Nanobody variants against a Bacillota type III pantothenate kinase

Target, type III pantothenate kinase from Bacillota (possibly one domain of it): MLLTIDIGNTNVVAVVYDEKKERRFTQRFKTVKDDALLFYTHWLKDDFLPHIHGLDLSAYCLSCVVPSITADVRSALTSVLGIDGINVSTRTVPDFVIHLVNPSELGADFIATAFGAMAKYDAPLILADLGSATKISVINANGEFEGGIISPGVGISIDALNRFIPHLPEIKMEVPANVIGKDTITSMQSGWLHGTIASVEGLADKIERELGMKSTRVLTGGYSISLHQDFTGFAFEEFLLNEGLYEIYHKTHDSF
Starting binder, a 116-residue nanobody (VHH): QVQLQESGGGLVQAGGSLRLSCVASGRTFSIKSYVWFRQAPGKERKFVAAISDGSTIYAESVKGRFTISRDNAKNTVHLQMNSLKPEDTAVYYCHSFSNDDTYGYWGKGTQVTVSS

The predicted pose of the binder on its target:
Amino acid sequence: MLLTIDIGNTNVVAVVYDEKKERRFTQRFKTVKDDALLFYTHWLKDDFLPHIHGLDLSAYCLSCVVPSITADVRSALTSVLGIDGINVSTRTVPDFVIHLVNPSELGADFIATAFGAMAKYDAPLILADLGSATKISVINANGEFEGGIISPGVGISIDALNRFIPHLPEIKMEVPANVIGKDTITSMQSGWLHGTIASVEGLADKIERELGMKSTRVLTGGYSISLHQDFTGFAFEEFLLNEGLYEIYHKTHDSF
Amino acid sequence: QVQLQESGGGLVQAGGSLRLSCVASGRTFSIKSYVWFRQAPGKERKFVAAISDGSTIYAESVKGRFTISRDNAKNTVHLQMNSLKPEDTAVYYCHSFSNDDTYGYWGKGTQVTVSS
Repeated sequence: MLLTIDIGNTNVVAVVYDEKKERRFTQRFKTVKDDALLFYTHWLKDDFLPHIHGLDLSAYCLSCVVPSITADVRSALTSVLGIDGINVSTRTVPDFVIHLVNPSELGADFIATAFGAMAKYDAPLILADLGSATKISVINANGEFEGGIISPGVGISIDALNRFIPHLPEIKMEVPANVIGKDTITSMQSGWLHGTIASVEGLADKIERELGMKSTRVLTGGYSISLHQDFTGFAFEEFLLNEGLYEIYHKTHDSF
Repeated sequence: QVQLQESGGGLVQAGGSLRLSCVASGRTFSIKSYVWFRQAPGKERKFVAAISDGSTIYAESVKGRFTISRDNAKNTVHLQMNSLKPEDTAVYYCHSFSNDDTYGYWGKGTQVTVSS
């Protein structure tokens, strides 16, 4: 079985896949950056291994966008599990064409999300990841990484508003029925949540005009779990990044 | 690419000390982490100690006796082994990770033999 690990700035998502790409175990927790070698060693020994007792892990595939802890996490995996694995970067997928000024700057999360989507959907693709940042990836008709957009994430956006205007109330992540708010709560919720949806849908429209083609639109990321039903024209894929880690691992090992 | 070379192994009496070294060469500026493993004859390779920029971790069997350290100027990691026991007899391997590389790197090993 394959352990896939997505380490983002806010959350860790671990998924164990069998040889048929069926999810056998999933775990999600907040990213820990302090004393990472110790923390991830304890997580693997005391929490993860007990839940997967009787499952035979043969390898891991890691996406980590927190450079300060990547080596610590890999050391913990090797030390506790005694298995080899790969760390995803542009060097892992040398045949993946990247149309950025500096292709080596493309993060593992963008790579894994692209491979997850390309395994299920035909290019061209627009991939919206509602994580710590709101990220939009564009895969062109040739299956190449065309470019992307990075903006403040759902959580960052509301935290910034409350930090700089502290008299505004704390609000729940609930999309109001109407866009025009009639009180402070619904006005804030509309700007926050309808604003996020409108931004992503509007940028997707602009991207399609730049490409000259309609694209398949895919929504993923932690905040999309709560918001996906309010989007129009997006397919929802909760584990898209981890599915991409599965695809990258098998592509790398079939080629090796 | 990175190449790792261990040294400092040998024969020592129980209760004695050894200091292992692992020198990295090649693309060494990318190395973030070092791990020591050991393998006794006929047994599986086992974790001993790991070091990164911010922390160290030890196998329970060596905690308090072994100390891992690194000298970044010399691209070297050390394992100070004190109060050695016959069960510490093994080939000791150095292993490293970088942030960018798909795979980690292994040294060829150095033999430690602790006589009673």

Pantothenate kinase catalyses the first step of coenzyme A biosynthesis. The structures and the effects on binding described here are all computed, by scoring interfaces in predicted models; none has been measured. Residues are numbered sequentially along each chain, not by an antibody scheme.

The site on the target is mostly helical. One part offers a greasy patch, L37 and L38 with T41 beside them. Another carries A71, D72, R74, S75, T78 and S79, a mix of small, polar and charged side chains. Around these lie the loop residues D35, P67, S68, I69 and S89, the strand residue N87, and R91. The charges matter for what follows: D72 is negative, while R74 and R91 are positive.

In the starting model, the binder's CDR1 sits over A71 and S75, with K32 against the first and S33 hydrogen-bonded to the second. In CDR2, S52 hydrogen-bonds to D72 and I57 rests on L37 and T41. CDR3 does the most: F97 lies against R74, S75 and T78, N99 reaches the backbone of P67, D101 forms a salt bridge with R91, and T102 and Y103 cover I86. T102 also bonds to N87 and T92. The framework residues F37 and F47 add contacts with T78 and S79.

The first variant carries R27N, at the start of CDR1. It outperforms the parent sequence in silico, and the mutation is carried forward. Neither the old arginine nor the new asparagine makes a lasting contact with the target, so the contacts do not explain the gain.

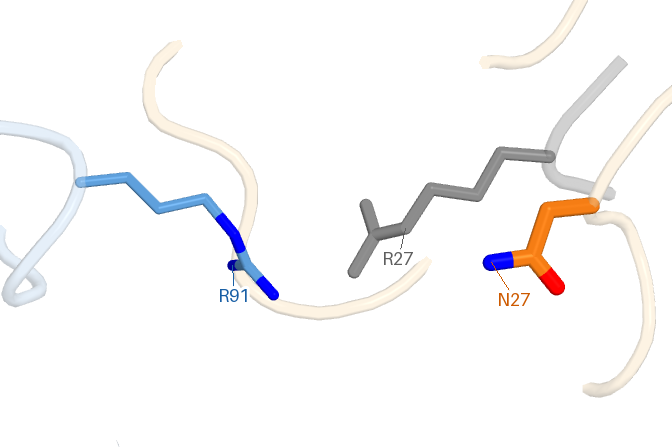
Close-up of R27N, with the old side chain in gray, the new one in orange and the target's R91 in blue. Dashes in these pictures mark polar contacts in a single prediction; some don't hold up in repeat predictions, and the text doesn't count them.

The second variant combines S55Y in CDR2 with T102I in CDR3. Its predicted affinity is far lower, and the parent sequence stays as it was. S55 only grazes the target's D35 and L37, whereas T102 hydrogen-bonds to T92 and, through its backbone, to R74 and N87, while also touching I86. With both mutations the model finds no placement it trusts. Isoleucine cannot replace the threonine side chain's hydrogen bond, and tyrosine is much bulkier than serine; either could contribute, and the pair does not separate them.

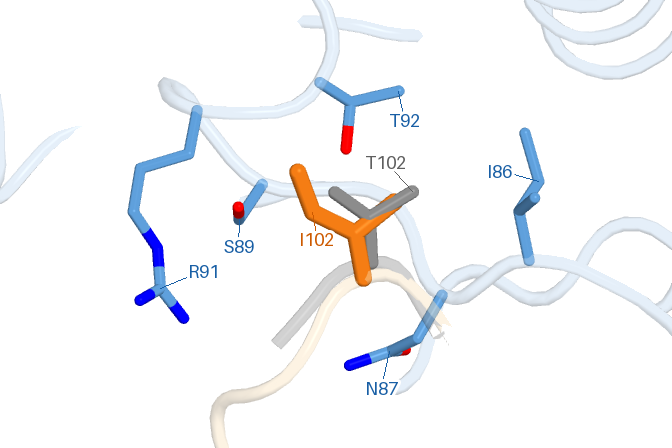
Close-up of T102I with the target's I86, N87, S89, R91 and T92.

S33V changes a CDR1 residue facing the target's helix. It is predicted to be harmless, with no clear gain or loss, and it is not carried forward. S33 hydrogen-bonds to S75; V33 gives that up and instead nestles against A71, D72 and S75. N99 also gains a side-chain hydrogen bond to the backbone of A71. A plausible reading is that the new packing roughly pays for the lost polar contact.

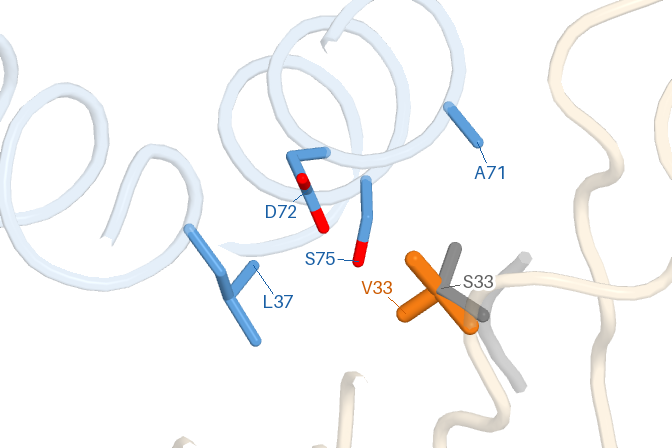
Close-up of S33V with the target's L37, A71, D72 and S75.

F97D replaces an aromatic residue in CDR3 with an acidic one. The modelled interaction gets stronger, and D97 joins the parent sequence. F97 lies against A71, R74 and S75. D97 still touches R74, but now also forms a salt bridge with it and hydrogen-bonds to both the side chain and the backbone of S75. The likely reason is charge: an acid suits an arginine better than a neutral ring does here. N99, nearby, bonds to the backbones of P67 and A71 and touches T70.

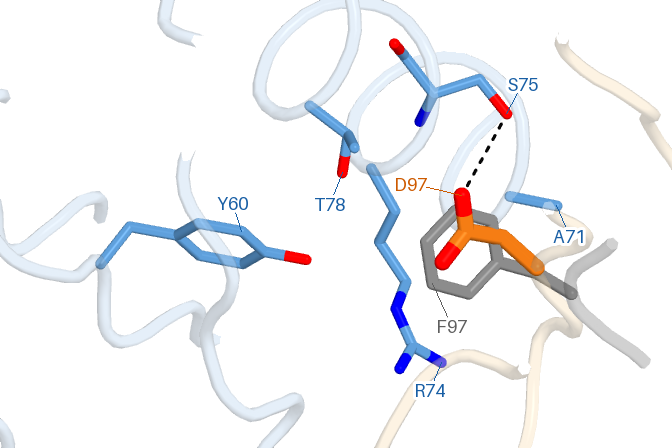
Close-up of F97D with the target's Y60, A71, R74, S75 and T78.

A50K places a long, charged side chain at a small CDR2 position. It is predicted to be very harmful, and A50 is kept. The alanine makes only slight contact with L37 and S79, and with lysine in its place the model no longer settles on a reliable pose. Size is the simplest explanation: there may be little room for a longer side chain at this spot.

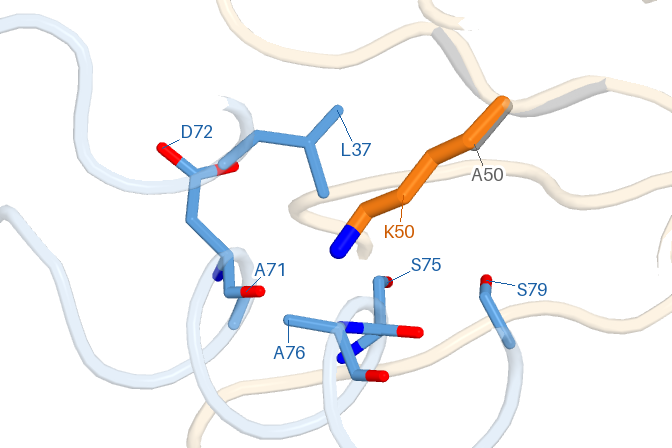
Close-up of A50K, laid onto the earlier design's pose, with the target's L37, A71, D72, S75, A76 and S79.

D101L exchanges an acidic CDR3 residue for a greasy one. Predicted affinity falls steeply, so D101 remains. The aspartate's backbone hydrogen-bonds to R74 while its side chain forms a salt bridge with R91. Leucine has no charge to offer R91, which probably matters, and the model gives no dependable pose for this variant.

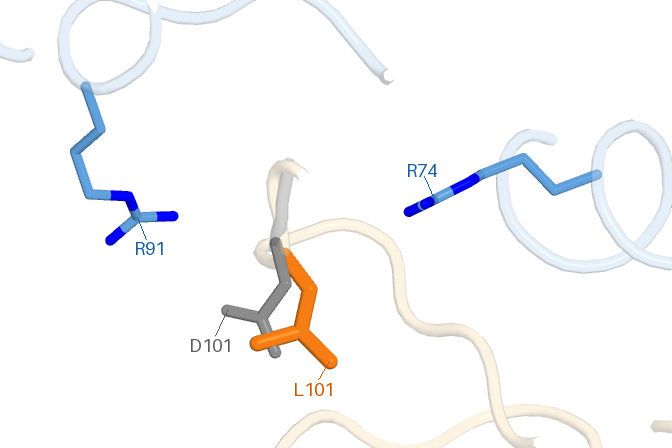
Close-up of D101L with the target's R74 and R91.

S52V and I57K are made together, both in CDR2. The variant underperforms the parent sequence badly in silico, and neither mutation is kept. S52 hydrogen-bonds to D72, which valine's side chain cannot do. I57 sits on L37, L38 and T41, a largely greasy surface that suits isoleucine better than a charged lysine. Confidence in the pose is lost, and either mutation, or both, may be responsible.

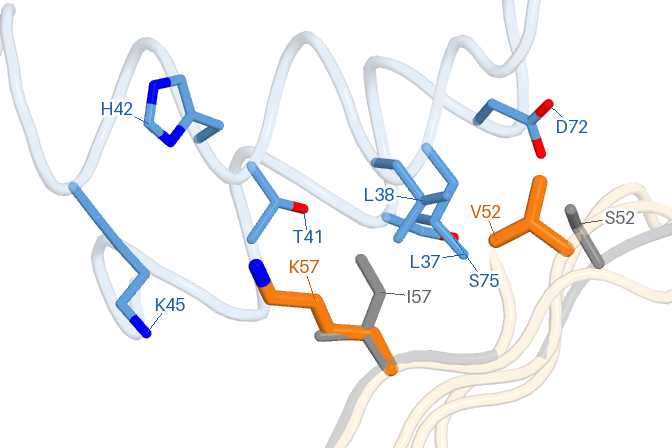
Close-up of I57K and S52V, laid onto the earlier design's pose, with the target's L37, L38, T41, H42, K45, D72 and S75.

G104D adds an acidic side chain near the end of CDR3. The modelled interaction gets far weaker, and G104 stays. The glycine has only a passing contact with R74. An acid near an arginine sounds attractive, yet no trustworthy pose results. Perhaps the loop needs glycine's small size or flexibility here, though the contacts cannot confirm that.

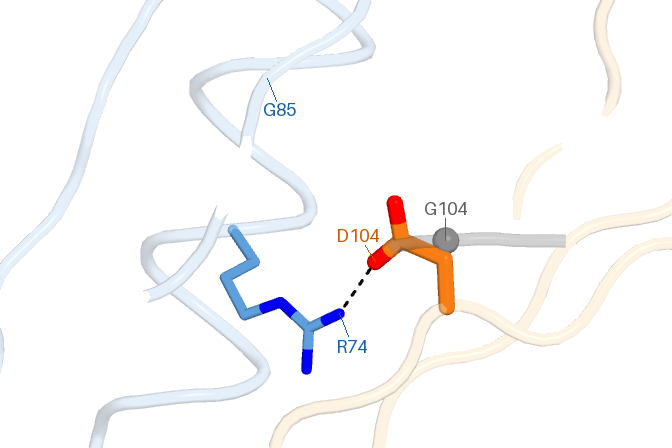
Close-up of G104D with the target's R74 and G85.

D101N returns to position 101 and removes the charge while nearly keeping the shape. Its predicted affinity is lower, and D101 is retained. N101 holds the backbone hydrogen bond to R74, adds another to N87, and bonds to R74 through its side chain. It loses the salt bridge with R91, which the neighbouring D100 takes up. Elsewhere, D97 loses its hydrogen bond to S75 and Y103 loses one to the target's H253. The extra bonds evidently do not compensate, which suggests that a negative charge at 101 is worth having.

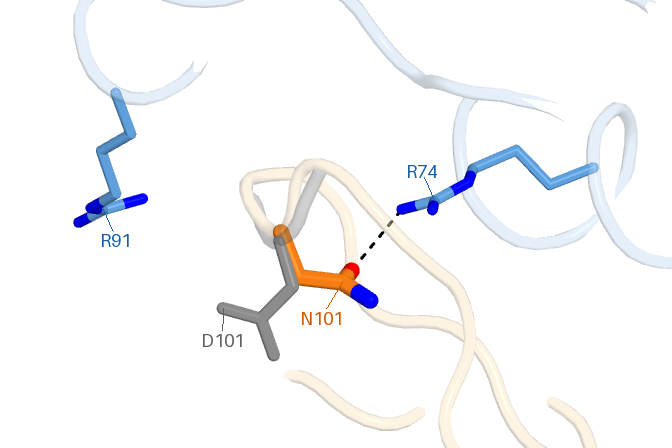
Close-up of D101N with the target's R74 and R91.

S52T adds one methyl group to the CDR2 serine. It is predicted to be harmful, and S52 stays in the parent sequence. T52 keeps the hydrogen bond to D72 and even packs against it, so the direct contacts look no poorer. The only listed loss is the bond between Y103 and H253, some way off in the binder's CDR3. The added bulk may fit badly, but the contacts leave this largely unexplained.

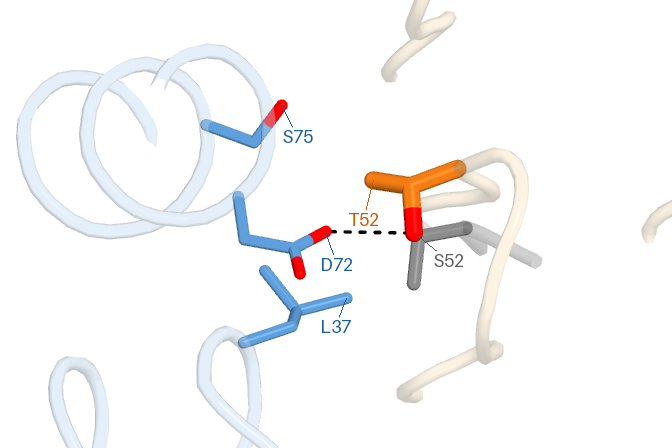
Close-up of S52T with the target's L37, D72 and S75.

S33G strips the side chain from position 33 in CDR1. The variant underperforms the parent sequence in silico, and S33 is kept. The serine's hydrogen bond to S75 disappears and glycine puts nothing lasting in its place. The bonds from D97 to S75 and from Y103 to H253 go as well. The simplest inference is that this position needs some side chain to meet the helix.

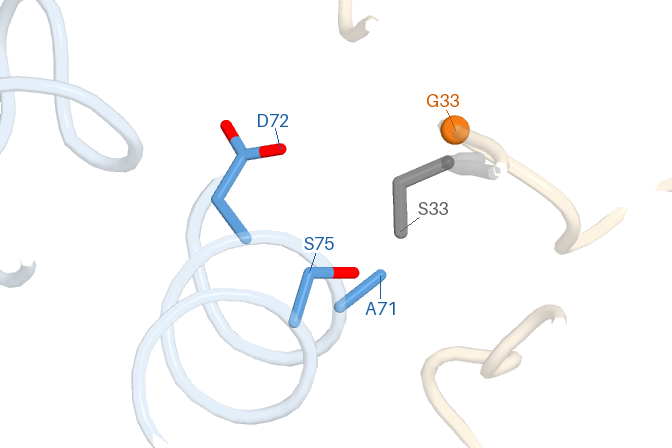
Close-up of S33G with the target's A71, D72 and S75.

S33V comes back, now paired with T102D in CDR3. Predicted affinity rises strongly, and both mutations enter the parent sequence. V33 again packs against A71, D72 and S75. T102 gives up its bonds to R74, N87 and T92 and its packing on I86 and T92; D102 instead hydrogen-bonds to S89 and forms a salt bridge with R91. D101 no longer pairs with R91 but keeps its backbone bond to R74. K32 gains a salt bridge with D72, and S55 a hydrogen bond to D35. Since S33V alone made little difference in an earlier parent sequence, the new acid facing R91 is the likelier source of the gain, but T102D is not tested by itself.

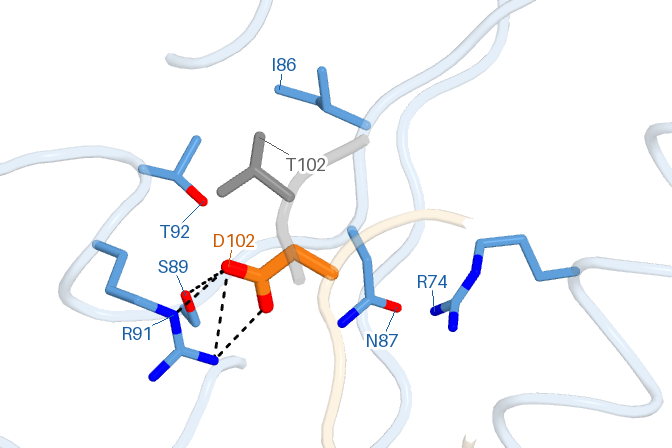
Close-up of T102D with the target's R74, I86, N87, S89, R91 and T92.

V33Q puts a longer, polar side chain at the same CDR1 position. It is predicted to be severely harmful, and V33 stays. The valine's packing on A71, D72 and S75 has no counterpart, because the model offers no confident arrangement with glutamine. Glutamine's greater length is a reasonable suspect, as the smaller serine and valine are both accommodated.

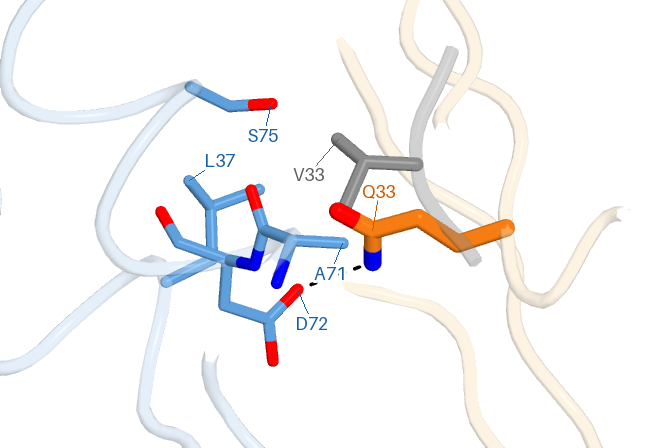
Close-up of V33Q with the target's L37, A71, D72 and S75.

D101E lengthens the CDR3 acid by one carbon while keeping its charge. Predicted affinity is essentially unchanged, and D101 is kept. In both versions the contact is the same backbone hydrogen bond to R74. That bond does not depend on the side chain, which fits the flat result.

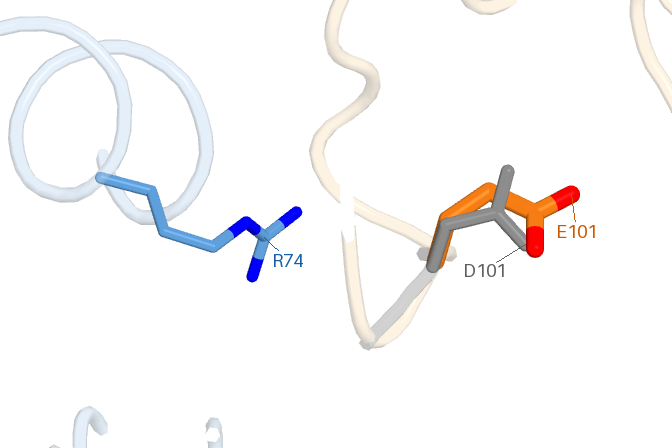
Close-up of D101E with the target's R74.

F29D, in CDR1, is combined with the same D101E. The pair is predicted to be harmless, neither gaining nor losing noticeably, and is not carried forward. Neither F29 nor D29 makes a steady contact with the target, and E101 again keeps the backbone bond to R74. As D101E alone is also neutral, F29D appears to add little either way.

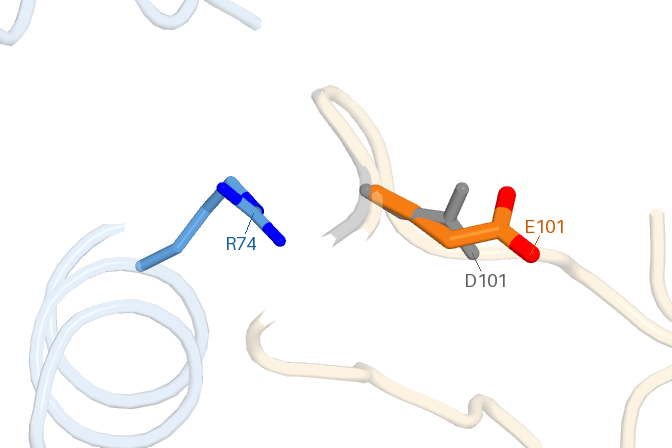
Close-up of D101E, from the variant that also carries F29D, with the target's R74.

V35L in CDR1 is joined by D102W in CDR3. The modelled interaction becomes far weaker, and the parent sequence is unchanged. V35 merely brushes S75 and S79, while L35 packs on S75. At 102, the hydrogen bond to S89 and the salt bridge with R91 give way to tryptophan packing on T92, and the binder's W106 loses its contact with T78. Losing the acid opposite R91 is a likely part of the cost, but V35L cannot be cleared.

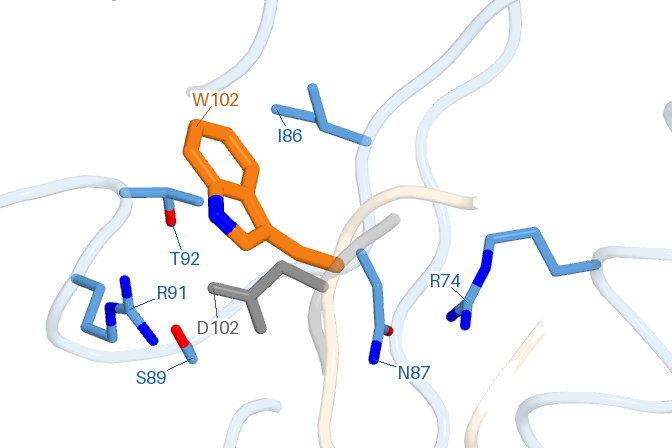
Close-up of D102W with the target's R74, I86, N87, S89, R91 and T92.

The best design overall is therefore the one carrying R27N, S33V, F97D and T102D, with a much higher predicted affinity than the starting binder and a confidently modelled interface.

Final binder: QVQLQESGGGLVQAGGSLRLSCVASGNTFSIKVYVWFRQAPGKERKFVAAISDGSTIYAESVKGRFTISRDNAKNTVHLQMNSLKPEDTAVYYCHSDSNDDDYGYWGKGTQVTVSS

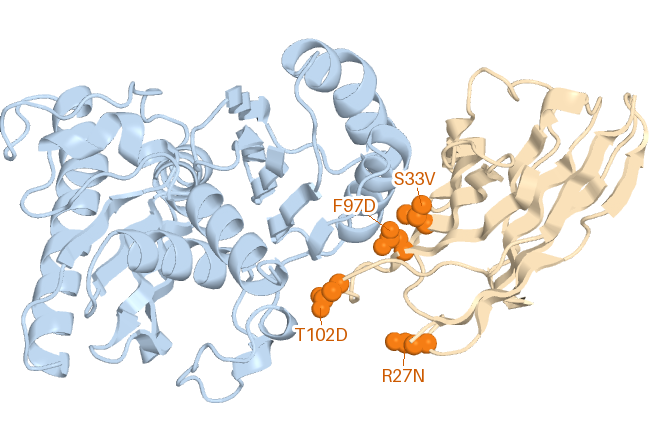
The whole final complex, with the target in pale blue, the binder in pale orange and the side chains that differ from the start as orange spheres.

What the predictions favor on this target is, first, negative charge in CDR3 facing its two arginines. At 97, aspartate meets R74 and S75 and is preferred to phenylalanine. At 102, aspartate meets S89 and R91; isoleucine and tryptophan both appear in much weaker variants, though each came with a second mutation, as did the aspartate itself. At 101 an acid is favored: aspartate and glutamate score alike, asparagine is worse, and leucine far worse. Charge alone is not enough, however, since an aspartate at 104 is strongly disfavored where glycine sits.

CDR1 and CDR2 call for compact side chains. Position 33 favors a small one that fills the space over A71, D72 and S75: valine serves, serine does about as well in the one direct comparison, glycine offers too little, and glutamine is strongly disfavored. Position 50 favors alanine over lysine. Position 52 favors serine, bonded to D72, and even threonine costs something. At 57, a greasy residue suits L37, L38 and T41; lysine there, tested only alongside S52V, belongs to a much weaker variant. K32, paired with D72, and N99, bonded to the backbone of the P67 to A71 stretch, also hold the final model together, but neither is ever mutated, so their importance is untested.

Things to avoid, then, are long or charged side chains at tight CDR2 positions, and the loss of an acid opposite the arginines. R27N is a reminder that a mutation can help in the predictions without touching the target, for reasons the contacts do not show.